Target, a putative glycosyl transferase from Enterobacteriaceae (possibly a single domain): MKILVYGINYSPELTGIGKYTGEMVEWMARQGHEVRVITAPPYYPEWQVGVNYSSWRYRREEGDATVWRCPLYVPKQPSTLKRLMHLGSFALSSFFPLMAQRRWKPDRIIGVVPTLFCTPGCAC

Starting binder: ESKYEKLMRLAYEATEKAKKNGSKEAFLEFIREFLKIDEEYADEPDDEGKPYFFPSPEGSVFIYKPP

Co-folded model of the target and the binder:
């Protein structure tokens, strides 16, 4: 089965939804599914892009799945406004790789969205 | 019961059991069970075009079957 995974957080993030999404993709690949991922460079929970990654370039990676990493705004000290700009920047940058997958014709699309408004941790 | 209702019911039941056992992987368990049941019942007619949705404290998951 052809599966497209779309989510801003992914492996190699070691905690949170990015870790779990990474484990999900690995499991799906082991089941024999053909998996593509549209995501961002790792930045969570430090809010700092990983050493070998860039926040301003598109990057394609091969492994258990084919992964597209999209450029985005990564604030060092996120606020409500900065988080909206962060999410919006990813939504805009991911548009082209996401639309390109229409020609691949995935059988399933799995969208993974982080919690936007968490009451205790976000001052929302 | 339709295939959609069966998938949602069984996947939610497995997810709720995992939550009660303290699992932080509830949305991952939902995805795993969803795909297993989807393959098991591949011969049954599917509901057209409906996204499957699972909210959790860690984040939300949508599963969509394109036409």
């Amino acid at each position: 089965m052809k599966i497209l995974v779309y989510g801003i957080n992914y492996s190699p993030e070691l905690t949170g939804i990015g870790k779990y999404t990474g484990e999900m993709v690995e499991w799906m690949a082991r089941q024999g599914h053909e998996v593509r991922v549209i995501t961002a460079p790792p930045y969570y929970p430090e809010w700092q892009v990983g050493v070998n990654y860039s926040s301003w370039r598109y990057r394609r990676e091969e492994g258990d799945a084919t992964v597209w990493r999209c450029p985005l705004y990564v604030p060092k000290q996120p606020s409500t406004l900065k988080r909206l700009m962060h999410l919006g920047s990813f939504a805009l940058s991911s548009f082209f790789p996401l639309m390109a997958q229409r020609r691949w014709k995935p059988d399933r699309i799995i969208g993974v969205v982080p919690t936007l408004f968490c009451t205790p941790g976000c001052a929302c | 019961e339709s295939k959609y209702e069966k998938l949602m019911r069984l996947a939610y039941e497995a997810t709720e059991k995992a939550k009660k056992n303290g699992s932080k992987e509830a949305f991952l368990e939902f995805i795993r069970e969803f795909l297993k049941i989807d393959e098991e019942y591949a011969d049954e007619p599917d509901d057209e075009g409906k996204p499957y949705f699972f909210p959790s404290p860690e984040g939300s998951v949508f599963i969509y079957k394109p036409p």

The site combines a largely hydrophobic helical face of the target, including Tyr20, Met24, Trp27 and Met28, with a strand running from Arg108 to Pro114. The binder lays its second helix across the helical face, while its second strand pairs with the target strand through backbone hydrogen bonds.

All structures and binding effects described here are computed, and none is measured. Each variant places mutations in the incumbent, the best binder so far, and is compared with it.

## Variant 1

F34Y with E58V appears, in the prediction, to compromise binding. Binder Phe34, in the second helix, has no persistent target contact, and loop residue Glu58 only grazes target Ile17, Tyr20, Pro114 and Thr115. The variant cannot be placed reliably, and these sparse contacts do not explain the loss. The incumbent stays.

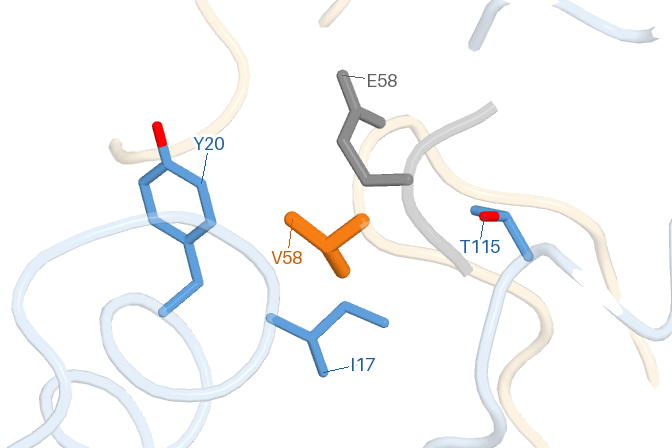
E58V beside target Ile17, Tyr20 and Thr115, with the old side chain gray, the new one orange and target residues blue. Throughout, dashed lines are the polar contacts of just the one model drawn; the text counts only contacts that most of the models share.

## Variant 2

It seems that I31L and G59E, placed in the incumbent, are unfavorable to predicted binding, and both are discarded. Binder Ile31 reaches target Met24 and Ile110, whereas leucine, branching farther from the backbone, reaches only Met24. Binder Glu59 keeps its backbone hydrogen bond to target Thr115 and meets Ile17, but binder Pro57 loses its own bond to Thr115. Binder Phe27 and Leu35 also lose aromatic partners, suggesting a generally looser fit.

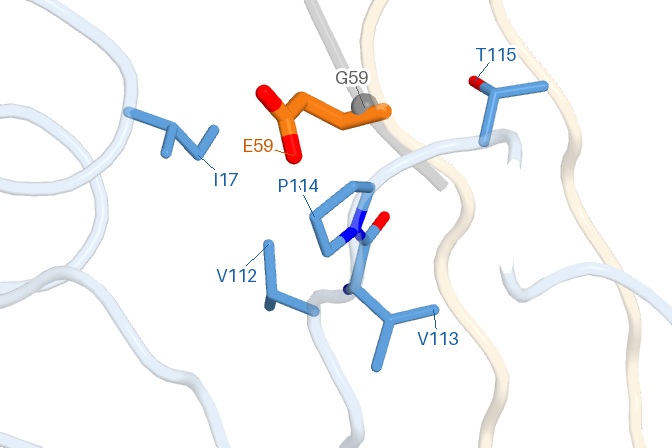
G59E with target Ile17 and the segment from Val112 to Thr115.

## Variant 3

Here is the call for F27E with R32N: predicted binding is down. In the incumbent's second helix, Phe27 rests against target Ile17 and Tyr20, and Arg32 lies along target Trp27. No dependable binding mode emerges for the variant, which is dropped. A carboxylate probably suits the nonpolar patch poorly, and asparagine may be too short to cover the tryptophan.

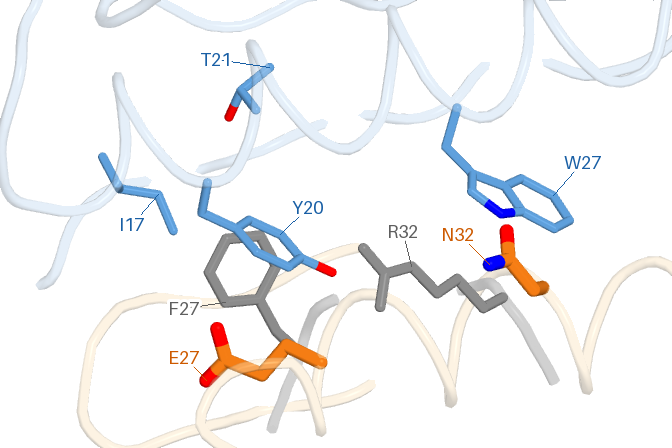
F27E and R32N with target Ile17, Tyr20, Thr21 and Trp27.

## Variant 4

If T15S and L28F are applied, binding is expected to stay roughly flat. Binder position 15, in the first helix, makes no lasting target contact either way. At position 28, phenylalanine trades leucine's contact with target Glu23 for Trp27 and keeps Met24. Binder Leu35 meanwhile loses Trp27, which may cancel any benefit. Neither mutation is kept.

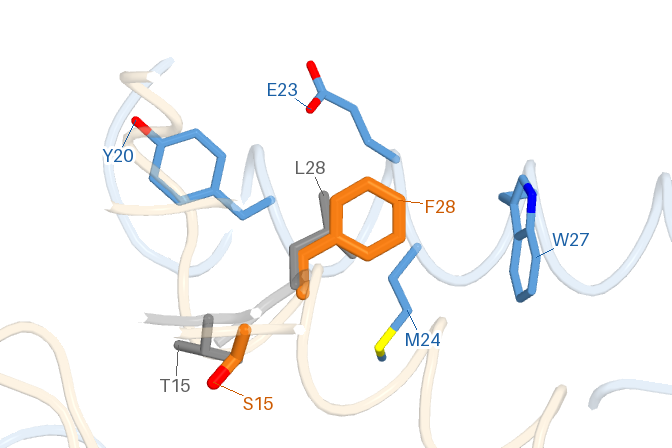
L28F and T15S, shown with target Tyr20, Glu23, Met24 and Trp27.

## Variant 5

As modelled, K24R with F27M appears to be neutral. Binder Lys24 only brushes target Tyr20, while arginine leans on that ring and forms a salt bridge with target Glu23, though near the like-charged Lys19. Binder Met27 preserves phenylalanine's contacts with target Ile17 and Tyr20, suggesting that this position need not be aromatic. The incumbent is unchanged.

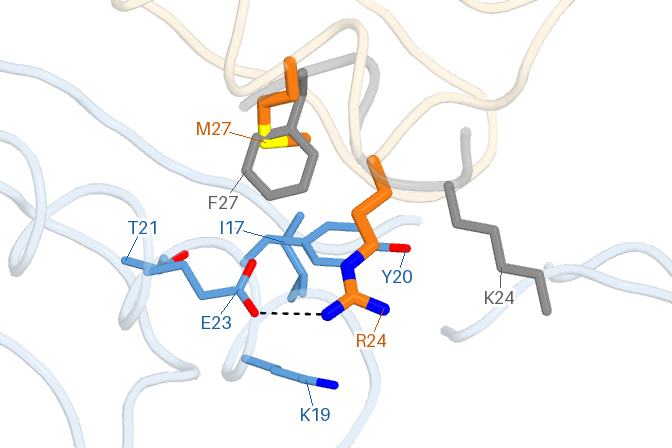
F27M and K24R with target Ile17, Lys19, Tyr20, Thr21 and Glu23.

## Variant 6

It seems that S60T and K65R are about inconsequential for computed binding, and neither is retained. Binder strand position 60 pairs with target Val113 through the backbone, which threonine does as serine did. In the binder's terminal loop, Arg65 loses lysine's packing against target Arg108 but remains close to its positive charge.

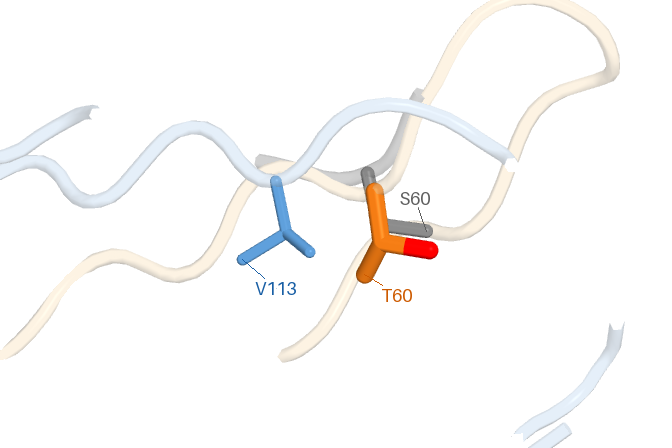
S60T next to target Val113.

## Variant 7

For K24A with E58Y, the call is that predicted binding is sharply down. Binder Lys24 and Glu58 both lightly touch target Tyr20, and the variant has no trustworthy placement. Removing charges on either side of the ring may matter, but such slight contacts hardly account for so large a loss. Both mutations are discarded.

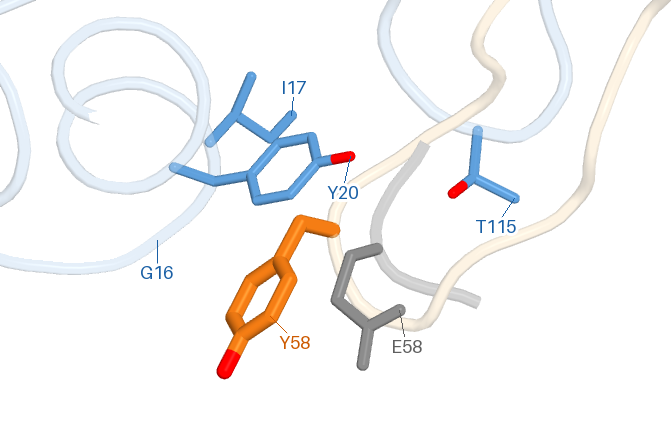
E58Y with target Gly16, Ile17, Tyr20 and Thr115.

## Variant 8

If L28M and Y64S are applied, binding is predicted to go up, and this variant becomes the incumbent. Binder Met28 contacts target Met24 and Trp27, where leucine contacted Glu23 and Met24. Binder Ser64 gives up tyrosine's packing on target Ile109 but keeps the backbone bond. Elsewhere, binder Phe34 settles against target Arg108 and Lys65 withdraws from it, plausibly easing repulsion. L28F produced the same change of partners without a gain, so that shift alone is an incomplete explanation.

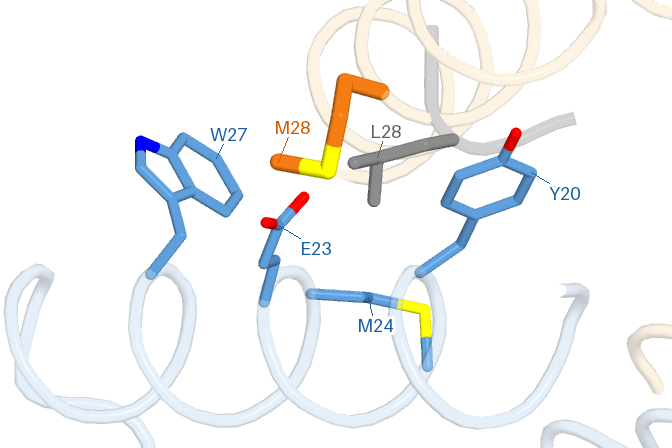
L28M with target Tyr20, Glu23, Met24 and Trp27.

## Variant 9

In the prediction, S23V with D46E appears to boost binding, and both carry forward. In the binder's second helix, Val23 makes firm contact with target Tyr20, which serine only skimmed. Binder loop residue 46, by now salt-bridged to target Arg108, keeps that bridge as glutamate. Added nonpolar coverage of the ring is a plausible cause, although the longer acid may contribute.

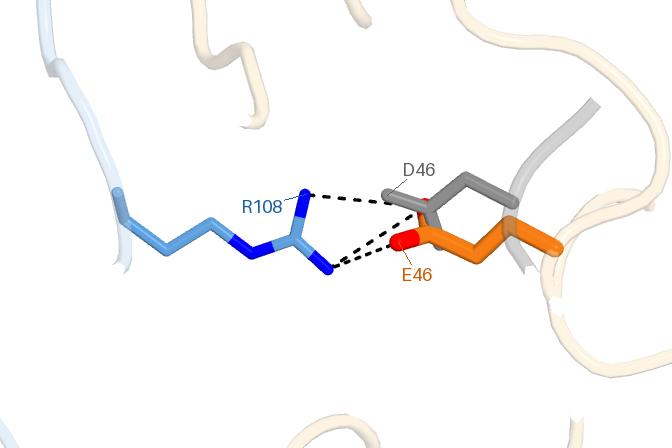
D46E next to target Arg108.

## Variant 10

It seems that F34Y and S60T are strongly unfavorable to modelled binding, so the incumbent stands. Binder Phe34 now lies against target Arg108, and Ser60 pairs with target Val113. The variant's position on the target is uncertain. Since S60T was tolerated earlier and F34Y was part of another loss, suspicion falls on the tyrosine hydroxyl, without proof.

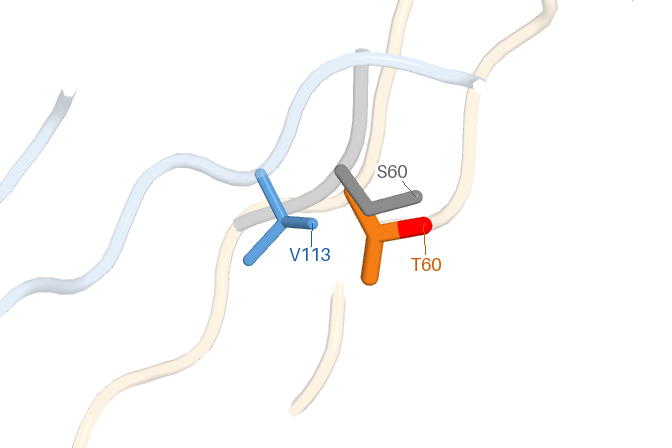
S60T beside target Val113.

## Variant 11

The call for F34Y with E58R is a steep fall in predicted binding. Binder Glu58 now hydrogen-bonds to target Tyr20 and rests against it. Arginine reverses the charge and cannot accept such a bond, while F34Y again alters the ring beside target Arg108. With no reliable model of the complex, either could be responsible, and neither is kept.

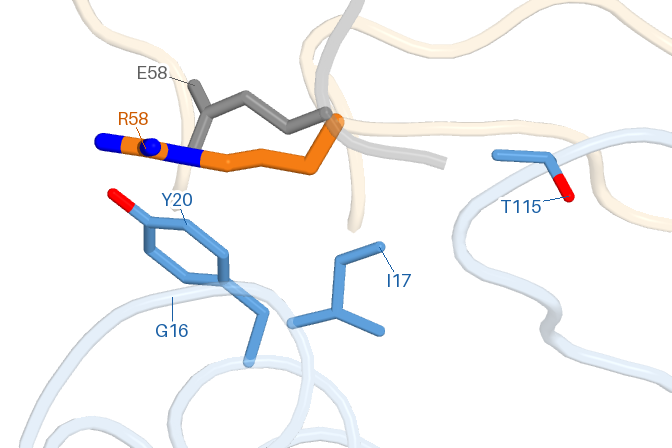
E58R with target Gly16, Ile17, Tyr20 and Thr115.

## Variant 12

If F34E and D38V are applied, binding is expected to drop steeply. Binder Phe34 and Asp38, a helical turn apart, offer target Arg108 a ring and a salt bridge. The variant removes both and finds no convincing binding mode. An acid moved to position 34 apparently cannot replace that arrangement, and the incumbent remains.

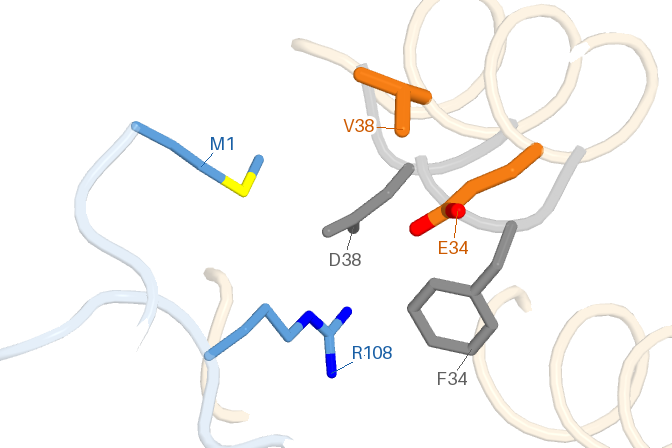
F34E and D38V, superposed on the incumbent's pose, with target Met1 and Arg108.

## Variant 13

As computed, R32A with S56E appears to compromise binding severely, and the pair is rejected. Alanine removes the long binder side chain covering target Trp27. Binder Ser56, in the first strand, has only marginal contact with target Thr115. The variant cannot be positioned with confidence, and the earlier loss involving R32N points tentatively to position 32.

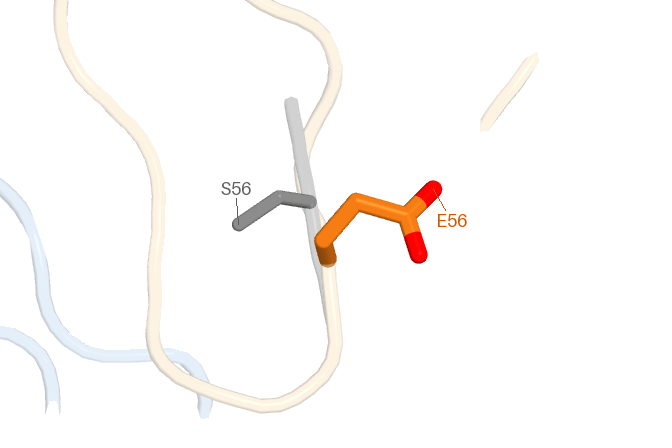
S56E, with no target residue near enough to be drawn.

## Variant 14

It seems that F34L and S60P are highly unfavorable to predicted binding, and both are dropped. Leucine removes the binder's ring beside target Arg108. Proline lacks an amide hydrogen and distorts strands, so it probably disrupts the pairing of binder position 60 with target Val113. No reliable complex is available to confirm either effect.

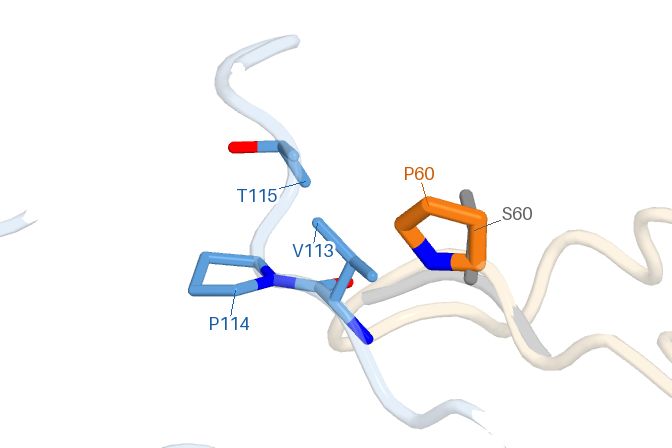
S60P with target Val113, Pro114 and Thr115.

## Variant 15

Here is the call for F27M with F62A: predicted binding is up, giving a new incumbent. Binder Met27 keeps target Tyr20 and Met24 but loses Thr21. Binder Ala62 keeps its backbone bond to target Gly111 while giving up contact with Val113. Binder Ile31 gains target Met28, so trimming two bulky rings may let the helix seat better. F27M was earlier part of a neutral pair, and the credit cannot be divided.

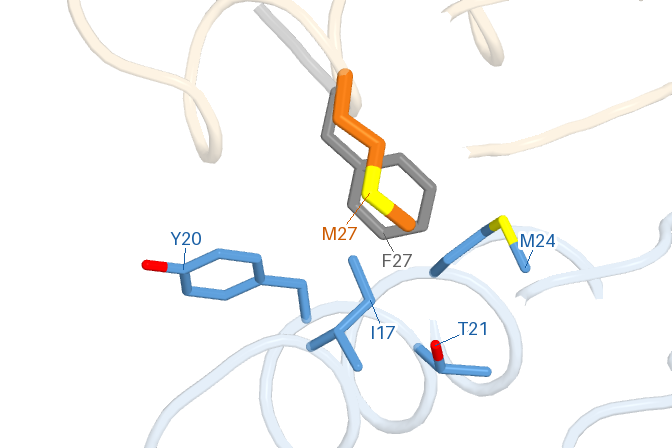
F27M with target Ile17, Tyr20, Thr21 and Met24.

## Variant 16

If D47Y and E58V are applied, modelled binding goes far down, and the incumbent is retained. Binder loop residue Asp47 has no persistent target contact, whereas Val58 cannot reproduce glutamate's hydrogen bond to target Tyr20. The variant's placement is unresolved. Every replacement of Glu58 so far accompanies a loss, suggesting that it matters, although it is never changed alone.

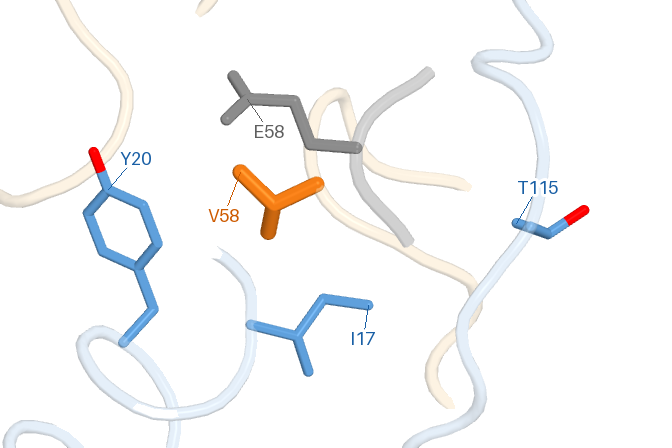
E58V with target Ile17, Tyr20 and Thr115.

## Variant 17

In the prediction, S60T with K65R appears to compromise binding greatly, and neither is kept. Binder Thr60 maintains the pairing with target Val113. Binder Lys65 only skirts target Asp107 and Arg108, but arginine presses against Arg108, bringing like charges together. Repulsion may contribute, yet this pair was neutral in an earlier incumbent, and the contacts do not explain the size of the loss.

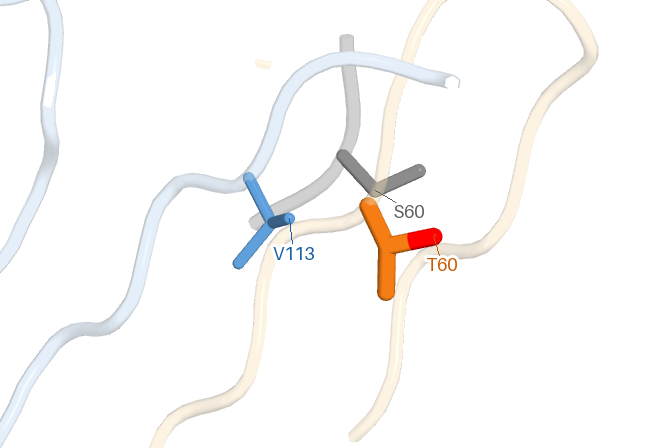
S60T alongside target Val113.

## Variant 18

It seems that P55Q and S60T are favorable to computed binding, and both enter the incumbent. Binder position 55, in the first strand, has no lasting target contact before or after, and Thr60 retains the backbone bond to target Val113. Binder Lys24 moves away from target Lys19 and against Glu23. Replacing proline and adding strand-favoring threonine may steady the binder's sheet, but the contacts leave the cause open.

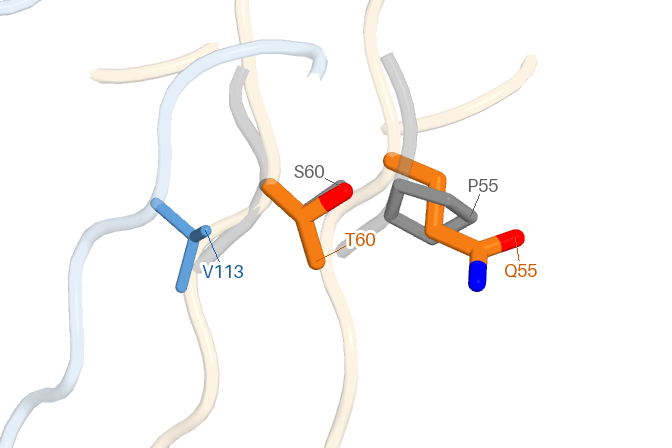
S60T and P55Q, shown with target Val113.

## Variant 19

For I31V with K65R, the call is that predicted binding is about flat, so the incumbent stays. Binder Ile31 touches target Met24, Trp27 and Met28, while the shorter valine keeps only Met24. Binder Arg65 again approaches target Arg108 but also hydrogen-bonds to the backbone of Asp107, which may offset the lost packing. Arginine here is evidently not always costly.

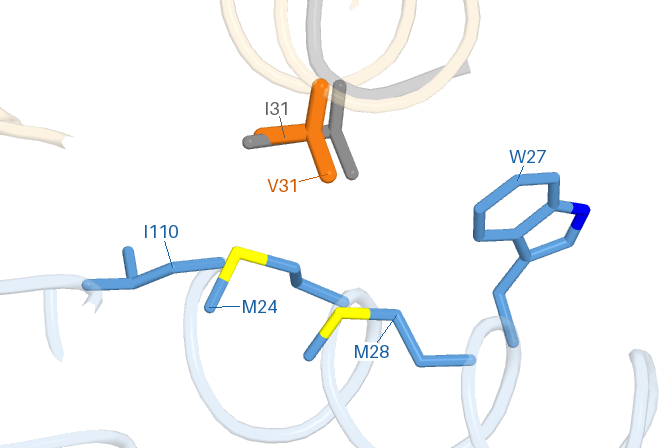
I31V with target Met24, Trp27, Met28 and Ile110.

## Final design and target preferences

The best design overall is variant 18: ESKYEKLMRLAYEATEKAKKNGVKEAMMEFIREFLKIDEEYADEPEDEGKPYFFQSPEGTVAISKPP

It carries S23V, F27M, L28M, D46E, P55Q, S60T, F62A and Y64S. Its predicted binding is far better than that of the starting binder, and its interface is modelled with confidence.

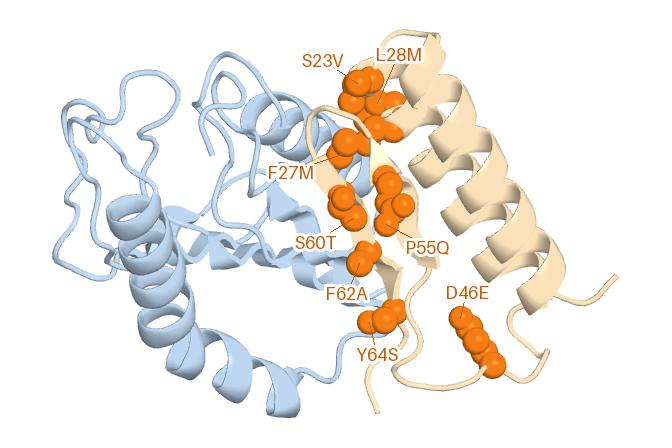
The final complex, with the target pale blue, the binder pale orange and side chains that differ from the start as orange spheres.

Because mutations come in pairs, preferences at single positions remain inferences. Against the target's helical face, the predictions favor nonpolar binder side chains: Val23 on Tyr20, flexible methionines at 27 and 28 around Met24, Ile31 reaching Met24, Trp27 and Met28, and Leu35 on Ile3 and Met28. They also favor binder Arg32 along target Trp27 and Glu58 hydrogen-bonded to target Tyr20. Target Arg108 is best served by binder Phe34 together with acids at 38 and 46.

Along the target strand, the predictions favor intact backbone pairing from binder positions 60, 62 and 64 to target Val113, Gly111 and Ile109, for which small side chains suffice. Binder Val61 and Ile63 supply the packing, and Pro57 and Gly59 hold target Thr115. The changes to avoid are proline in the pairing strand, a charge at binder position 27, shortening Arg32, and replacing Phe34 or Glu58.